A Minibinder Interface with Chemotaxis Protein CheE

The starting design is an 82-residue minibinder that lays two helices against a largely helical face of chemotaxis protein CheE from Alphaproteobacteria. All structures here are modeled, and the binding effects estimated from them have not been tested experimentally.

Target sequence: MTVITHARRKSRLSQIIDSAGGVSVGAALAKARENLAALRPRAMEEISRCIDEAAAVPAPIDPEDAIRRLEQVYRAANGVIDAAHSFELEDICAVALSLCDVVDRSAVALEAGGVDIDWRVIAVHVQSLRLLNTLPAEATAERAQIRARLAELVVRKFAQAG

Starting binder sequence: GQAEVDADDLRRSKEIIATIGKLTEEFLALQNQADAIEENHGGEPEGQALIAYLEDKMAEVKEKARKQVEAHIAEIDEVMND

Co-folded model of the target and the binder:
């Protein structure tokens, strides 16, 4: 018994792909996913390098060094963001952005005549980045918990400016 | 300024991160074992029982990792409340 199928007009995208020399959209999408997956380990290595860079910046002893050391942390945090933004690493990006915010606020406070920087705020952000980079992808509740507590920390530490 | 003595805090943070690293490796090893059994023995009752056992062990590893995250949260809280 022959099954008679309903004739259906091909979608415009399907028509374009069929005429483009034999590569299906499915094959092109599979290749793109394979290429992106191959880049993820290199992105994770770069993220780790930038975290190490931030961790290596010592707490300033003198106010004269403080701005330079904040700039070093800021550059490292931007390096994390740059490496992470394409790979579904939203938690790492969010914490690195929070670290940038902490650095910016600390620099403003120093230039305004100077609150001592609580470098521990920077240190727990850097430690949180390393933890997020180490946790398995399935630890979504734990990742959210870290993000939420760091956000609360920043609110607490900077709500009482002056 | 005054030098801070943070040696114990730094040591605890390094221990937390190293512990989670080891737990992540353990989790992945258990997952690989369960995947291999599913592929080779998934249609057998003994294979399914072993998969269930490995999944229970994976849950234990996840709980240990969760507790390490709580320890890190406590470090954040110390900074926040100080």
């Amino acid at each position: 018994m022959t099954v008679i199928t309903h004739a259906r007009r091909k979608s415009r995208l399907s028509q374009i792909i069929d005429s483009a020399g034999g590569v299906s959209v499915g094959a092109a999408l599979a290749k793109a996913r394979e290429n992106l997956a191959a880049l993820r380990p290199r992105a994770m290595e770069e993220i780790s390098r930038c975290i190490d860079e931030a961790a290596a910046v010592p707490a300033p002893i003198d106010p004269e060094d403080a701005i330079r050391r904040l700039e070093q942390v800021y550059r490292a945090a931007n390096g994390v963001i740059d490496a992470a933004h394409s790979f579904e690493l939203e938690d790492i990006c969010a914490v690195a952005l929070s670290l940038c915010d902490v650095v910016d606020r600390s620099a403003v406070a120093l230039e305004a005549g100077g609150v001592d920087i609580d470098w521990r705020v920077i240190a727990v952000h850097v430690q949180s980045l390393r933890l997020l980079n180490t946790l398995p992808a399935e630890a979504t509740a734990e990742r959210a918990q870290i993000r939420a507590r760091l956000a609360e920390l920043v609110v607490r530490k900077f709500a009482q400016a002056g | 300024g005054q030098a801070e003595v943070d040696a114990d805090d730094l040591r605890r943070s390094k221990e937390i991160i190293a512990t989670i690293g080891k737990l992540t490796e353990e989790f992945l090893a258990l997952q690989n074992q369960a995947d291999a059994i599913e592929e080779n023995h998934g249609g057998e009752p003994e294979g399914q029982a072993l998969i269930a056992y490995l999944e229970d062990k994976m849950a234990e590893v996840k709980e240990k990792a969760r507790k390490q995250v709580e320890a890190h949260i406590a470090e954040i809280d110390e900074v926040m409340n100080d």

On the binder's first helix, Ser13, Ile17, Ile20 and Thr24 follow the target from Gln127 to Pro136. On the second, Val69, Ile73, Ile76 and Met80 cover a strip that includes the target's Leu135, Ile146, Arg149 and Leu153. Below, mutations always belong to the binder and residues numbered above 100 to the target. Each design is compared with the parent sequence, meaning the best one so far.

1. Ile20Val shortens a side chain resting on Leu131, Thr134 and Leu135, while Asp82Ser replaces the terminal residue, which forms a salt bridge with Arg120. Predicted affinity is much higher, and both mutations are carried forward. Val20 keeps the same neighbors, and Ser82 hydrogen bonds to Arg120 and, through the backbone, to Lys157. Valine may fit more comfortably, but this design alone cannot apportion the gain.

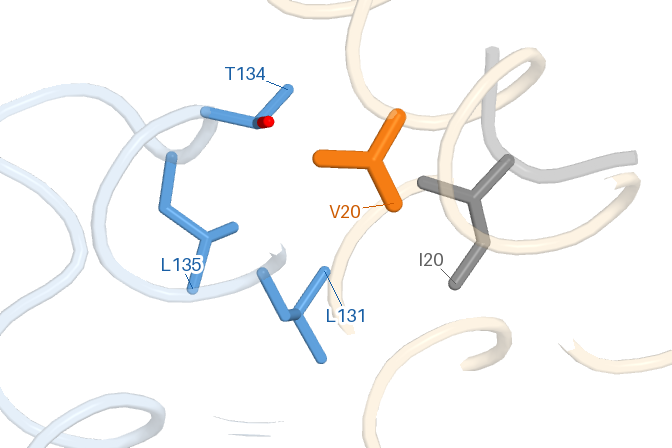
Ile20Val, with the old side chain in gray, the new one in orange, and target Leu131, Thr134 and Leu135 in blue. In every panel, a dashed line is a polar contact in that particular model; the text goes by what most predictions agree on, which may be fewer bonds.

2. Lys62Met changes a second-helix residue with no stable target contact. Predicted affinity is higher, so Met62 joins the parent sequence. It lies against Pro136 and Ala139, and binder Phe27 also meets Pro136. A nonpolar side chain probably suits this target loop better than a charged one.

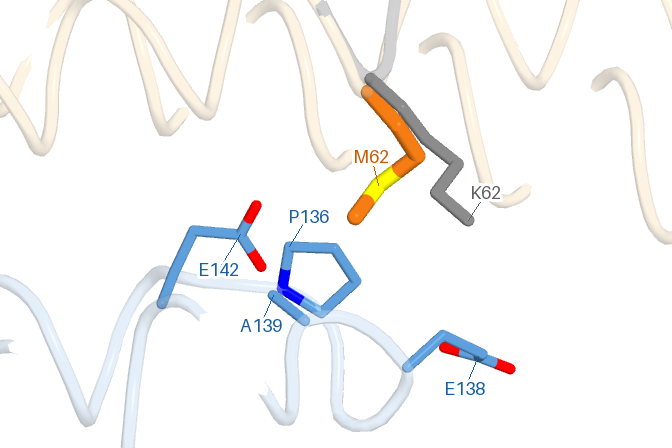
Lys62Met beside target Pro136, Glu138, Ala139 and Glu142.

3. Val5Lys puts a charge early in the first helix, where valine makes no lasting contact with CheE. Predicted affinity is essentially unchanged, and the parent sequence stays. Lysine also fails to engage the target, which probably explains the indifference.

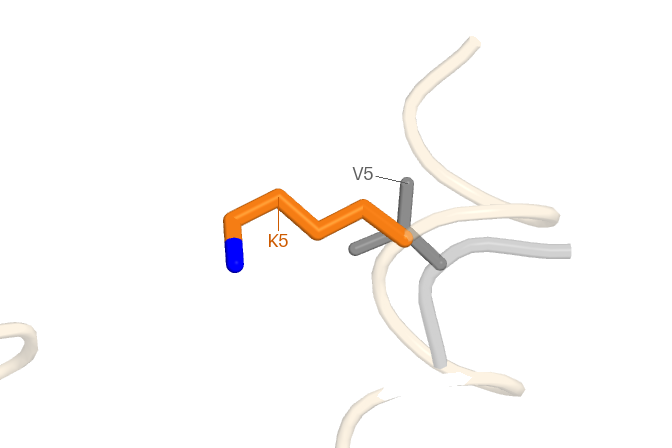
Val5Lys, with no target residue near enough to be drawn.

4. Asp6Leu replaces a residue without a regular partner, and Ala65Ile enlarges one that grazes Leu135. Predicted affinity remains similar, and neither is kept. Leu6 reaches Arg120 and Ile65 reaches Pro136, but binder Ser13 loses a hydrogen bond to Gln127, possibly offsetting the added packing.

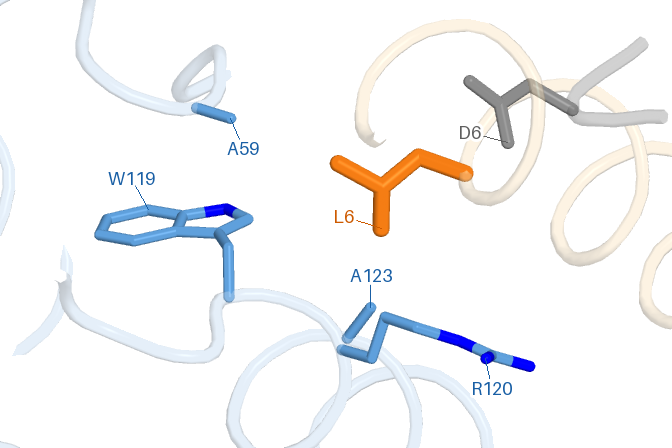
Asp6Leu near target Ala59, Trp119, Arg120 and Ala123.

5. This design combines Ile17Gln, Thr24Phe, Arg66Lys and Ile76Trp. In the parent sequence, Ile17 contacts Arg130 and Leu131, Thr24 hydrogen bonds to the Thr134 backbone, Arg66 meets Glu142, and Ile76 sits among Val124, Arg149, Leu150 and Leu153. Predicted affinity is much lower, and the set is dropped. The binder shifts, Gln17 makes only glancing contact, Phe24 lacks the hydrogen bond, and Trp76 leaves Leu153 and reaches Gln127, Ser128 and Ile146. The bulky indole may displace the binder, although no mutation is isolated.

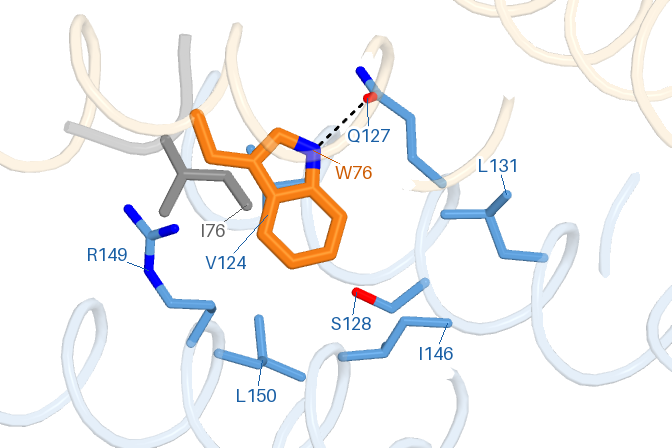
Ile76Trp among target Val124, Gln127, Ser128, Ile146, Arg149 and Leu150.

6. Asp6Leu now appears alone, again replacing an unengaged aspartate. With predicted affinity about level, it is not retained. Leu6 contacts Trp119 and Arg120, and binder Asp9 and Glu78 form salt bridges with that arginine. These gains may be canceled as binder Arg12 brings a like charge near Arg120 and Ser13 and Ser82 lose hydrogen bonds.

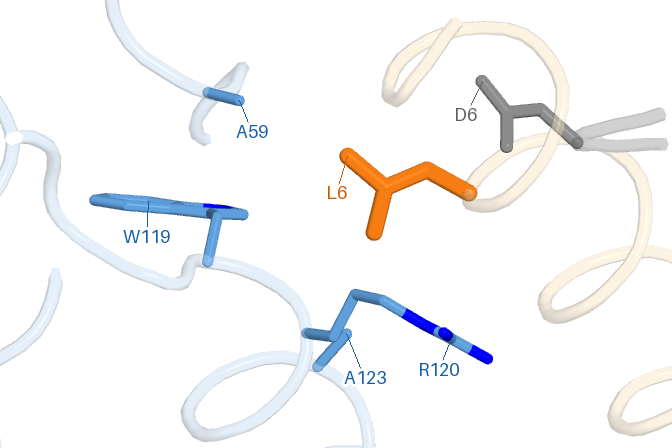
Asp6Leu alongside target Trp119, Arg120 and Ala123.

7. Val5Lys, at a position free of stable contacts, accompanies Ser82Asp, which removes the serine bonded to Arg120 and Lys157. Predicted affinity hardly moves, and the parent sequence stands. Lys5 finds no partner, while Asp82 restores the Arg120 salt bridge, apparently an even trade for the hydrogen bonds.

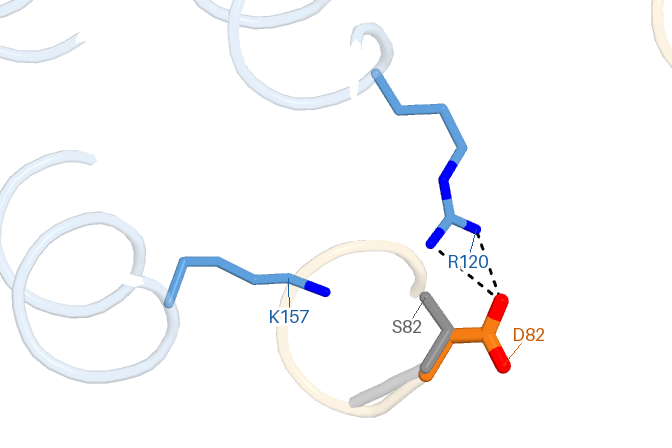
Ser82Asp with target Arg120 and Lys157.

8. Phe27Val removes a ring lying on Pro136 and Glu138, and His72Asn replaces one that contacts Gln127 and Leu131 and hydrogen bonds to Ser128. The pair gives much lower predicted affinity and is discarded. Val27 retains only Pro136, Asn72 keeps Ser128 and Leu131 but loses Gln127, and the Ser13 hydrogen bond disappears. Reduced coverage of the target loop by residue 27 is a plausible cause, though the two effects are not separated.

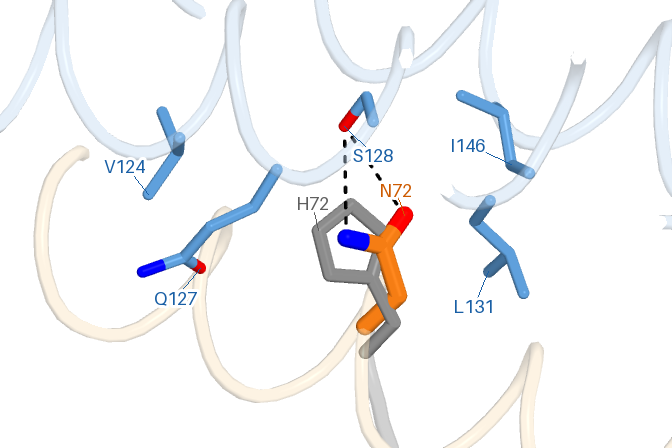
His72Asn amid target Val124, Gln127, Ser128, Leu131 and Ile146.

9. Ile17Leu, Gly21Ala, Thr24Ser and Glu75Asn come together. Ile17 rests on Arg130 and Leu131, Gly21 skims Thr134, Thr24 bonds to that residue's backbone, and Glu75 brushes Val124 and Gln127. Predicted affinity is comparable, and none is adopted. Asn75 loses touch with the target and binder Ile76 leaves Val124, but the first-helix replacements preserve their contacts, presumably because their chemistry changes little.

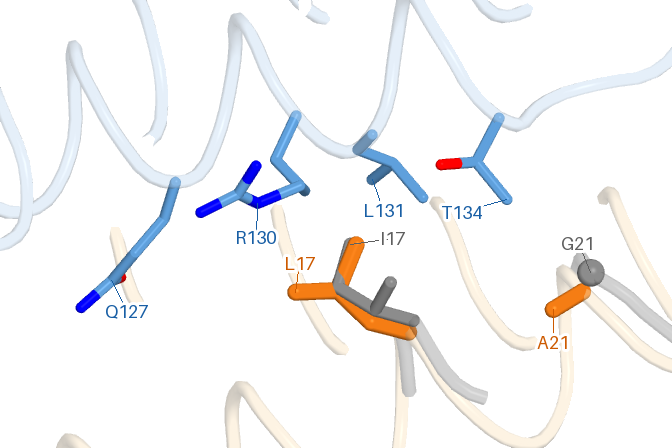
Ile17Leu and Gly21Ala opposite target Gln127, Arg130, Leu131 and Thr134.

10. Val69Trp and Val79Tyr replace two valines, the first against Leu135, Glu142 and Ile146, the second against Arg120, Val121 and Leu153. Predicted affinity is far lower, so the valines stay. The binder docks differently, with Trp69 reaching Gln127 and Ser128 and Tyr79 only grazing Arg120. The original arrangement probably lacks room for one or both rings.

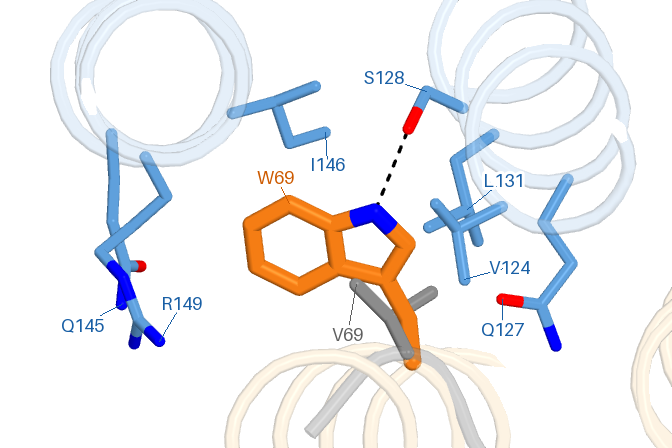
Val69Trp, with the old binder overlaid on the new pose, near target Gln127, Ser128, Leu131 and Ile146.

11. Ser13Gln and Gly21Gln alter residues beside Gln127 and Thr134, respectively, while Val69Tyr and Ile73His alter two that share Ile146. This design has much lower predicted affinity and is set aside. Both glutamines make only marginal contact, neither Tyr69 nor His73 holds Ile146, and binder Met80 loses Arg149. Poorer nonpolar packing around Ile146 likely contributes.

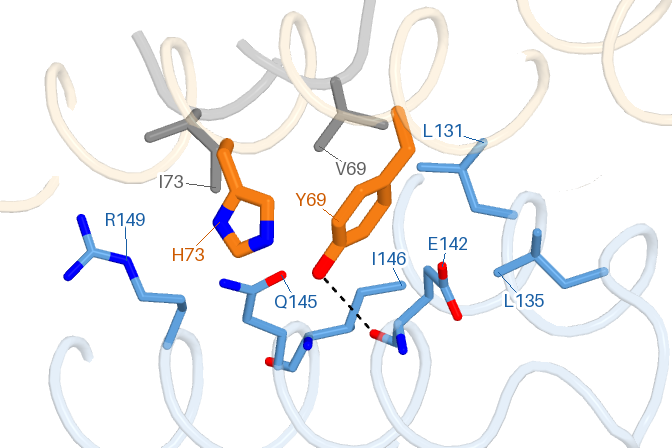
Val69Tyr and Ile73His near target Leu135, Glu142, Gln145, Ile146 and Arg149.

12. Ala65Ile enlarges the alanine bordering Leu135, and Ser82Asp replaces the partner of Arg120 and Lys157. No clear change in predicted affinity follows, and neither is carried forward. Asp82 pairs with Arg120, while Ile65 gains Pro136 as binder Met62 loses it, suggesting that one contact simply substitutes for another.

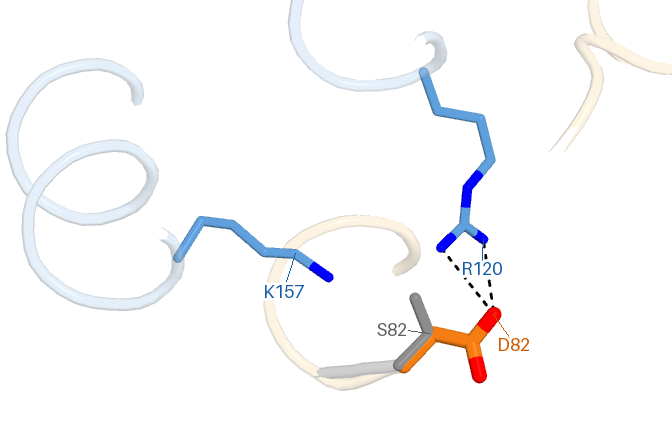
Ser82Asp beside target Arg120 and Lys157.

13. Ser13Asn, Gln31His and His72Ser change residues hydrogen bonded to Gln127, Glu138 and Ser128, respectively, and Met62Ile changes the one on Pro136 and Ala139. Predicted affinity is about the same, leaving the parent sequence in place. Ile62 preserves the loop contacts, but all three hydrogen bonds vanish and Ser72 merely skims Leu131. Those bonds thus seem dispensable, which points tentatively to Phe27Val in design 8.

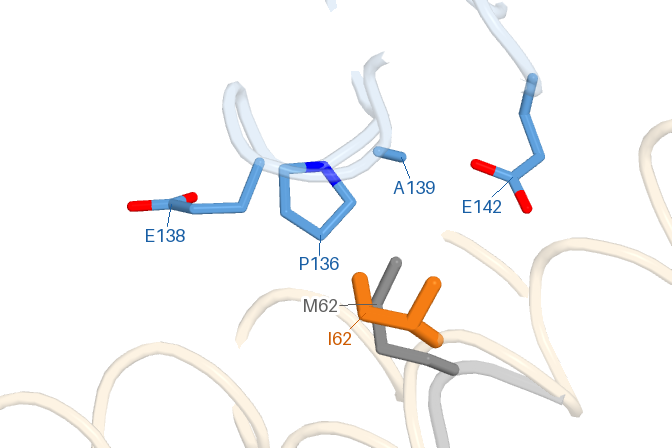
Met62Ile next to target Pro136, Glu138, Ala139 and Glu142.

14. Ser82Asp alone exchanges the serine that bonds to Arg120 and Lys157. Predicted affinity holds steady, and serine is retained. Aspartate again forms the Arg120 salt bridge. Since this reversal costs little, the gain in design 1 probably comes from Ile20Val, although that position's unchanged contacts do not explain it.

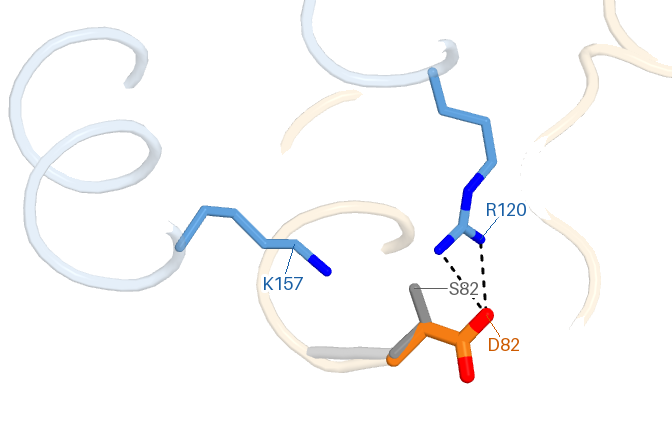
Ser82Asp at the binder's terminus, with target Arg120 and Lys157.

15. Val5Lys and Asp6Leu, at positions without stable contacts, join Ala65Ile, at the edge of Leu135, and Glu75Ile, at the edge of Val124 and Gln127. Predicted affinity is higher, and all four enter the parent sequence. Lys5 and Leu6 lie against Arg120, despite lysine's like charge, and binder Asp9 forms a salt bridge to it. Ile65 meets Pro136, Ile75 just brushes Val124, and binder Leu10 and Ile17 reach Gln127 as the Ser13 hydrogen bond is lost. Only Glu75Ile is new to the series, but it is not isolated, so the gain may reflect either removal of that charge or the combination.

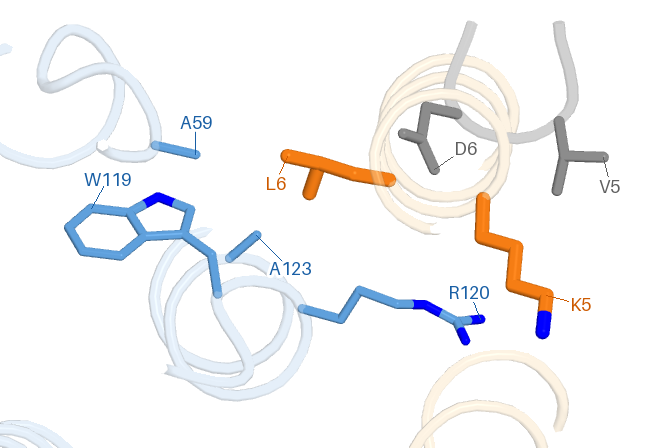
Val5Lys and Asp6Leu, with the old binder overlaid on the new pose, near target Trp119, Arg120 and Ala123.

16. His72Phe replaces the histidine at Gln127, Ser128 and Leu131, and Met80Glu the methionine spanning Arg149, Glu152, Leu153 and Arg156. Predicted affinity is little changed, and neither is kept. Phe72 trades the hydrogen bond for broader packing that includes Val124. Glu80 forms salt bridges with Arg149 and Arg156, perhaps balanced by reduced packing and the loss of binder Asn81's hydrogen bond to Arg156.

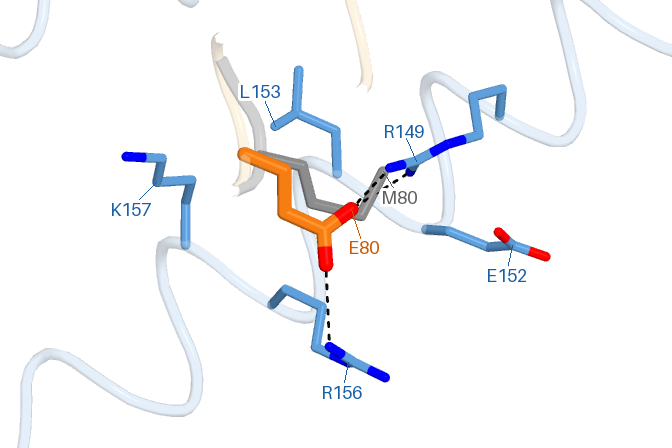
Met80Glu among target Arg149, Glu152, Leu153, Arg156 and Lys157.

Design 15 is the best overall, with much higher predicted affinity than the start and a confidently modeled interface. It carries Val5Lys, Asp6Leu, Ile20Val, Lys62Met, Ala65Ile, Glu75Ile and Asp82Ser.

Final binder sequence: GQAEKLADDLRRSKEIIATVGKLTEEFLALQNQADAIEENHGGEPEGQALIAYLEDKMAEVMEKIRKQVEAHIAIIDEVMNS

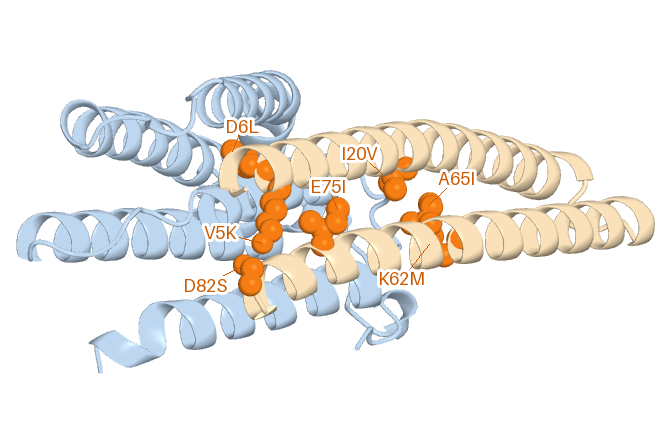
The final complex, with the target in pale blue, the binder in pale orange, and side chains that differ from the start as orange spheres.

The predictions favor a binder with closely fitted aliphatic side chains at the center of the interface: valine at 20 against Leu131 and Leu135, isoleucine or leucine at 17, and Val69, Ile73, Ile76 and Val79 along the strip from Ile146 to Leu153. At the target's Pro136 loop, they favor a nonpolar residue at 62, probably an aromatic ring at 27, and a small hydroxyl residue at 24 to bond with the Thr134 backbone. Lys5, Leu6, Ile65 and Ile75 are supported as a group, whereas positions 72, 80 and 82 accept more than one chemistry, and added salt bridges bring no evident advantage by themselves. The main thing to avoid is a bulky ring at 69, 73, 76 or 79: although these appear only alongside other mutations, every design containing one has much lower predicted affinity.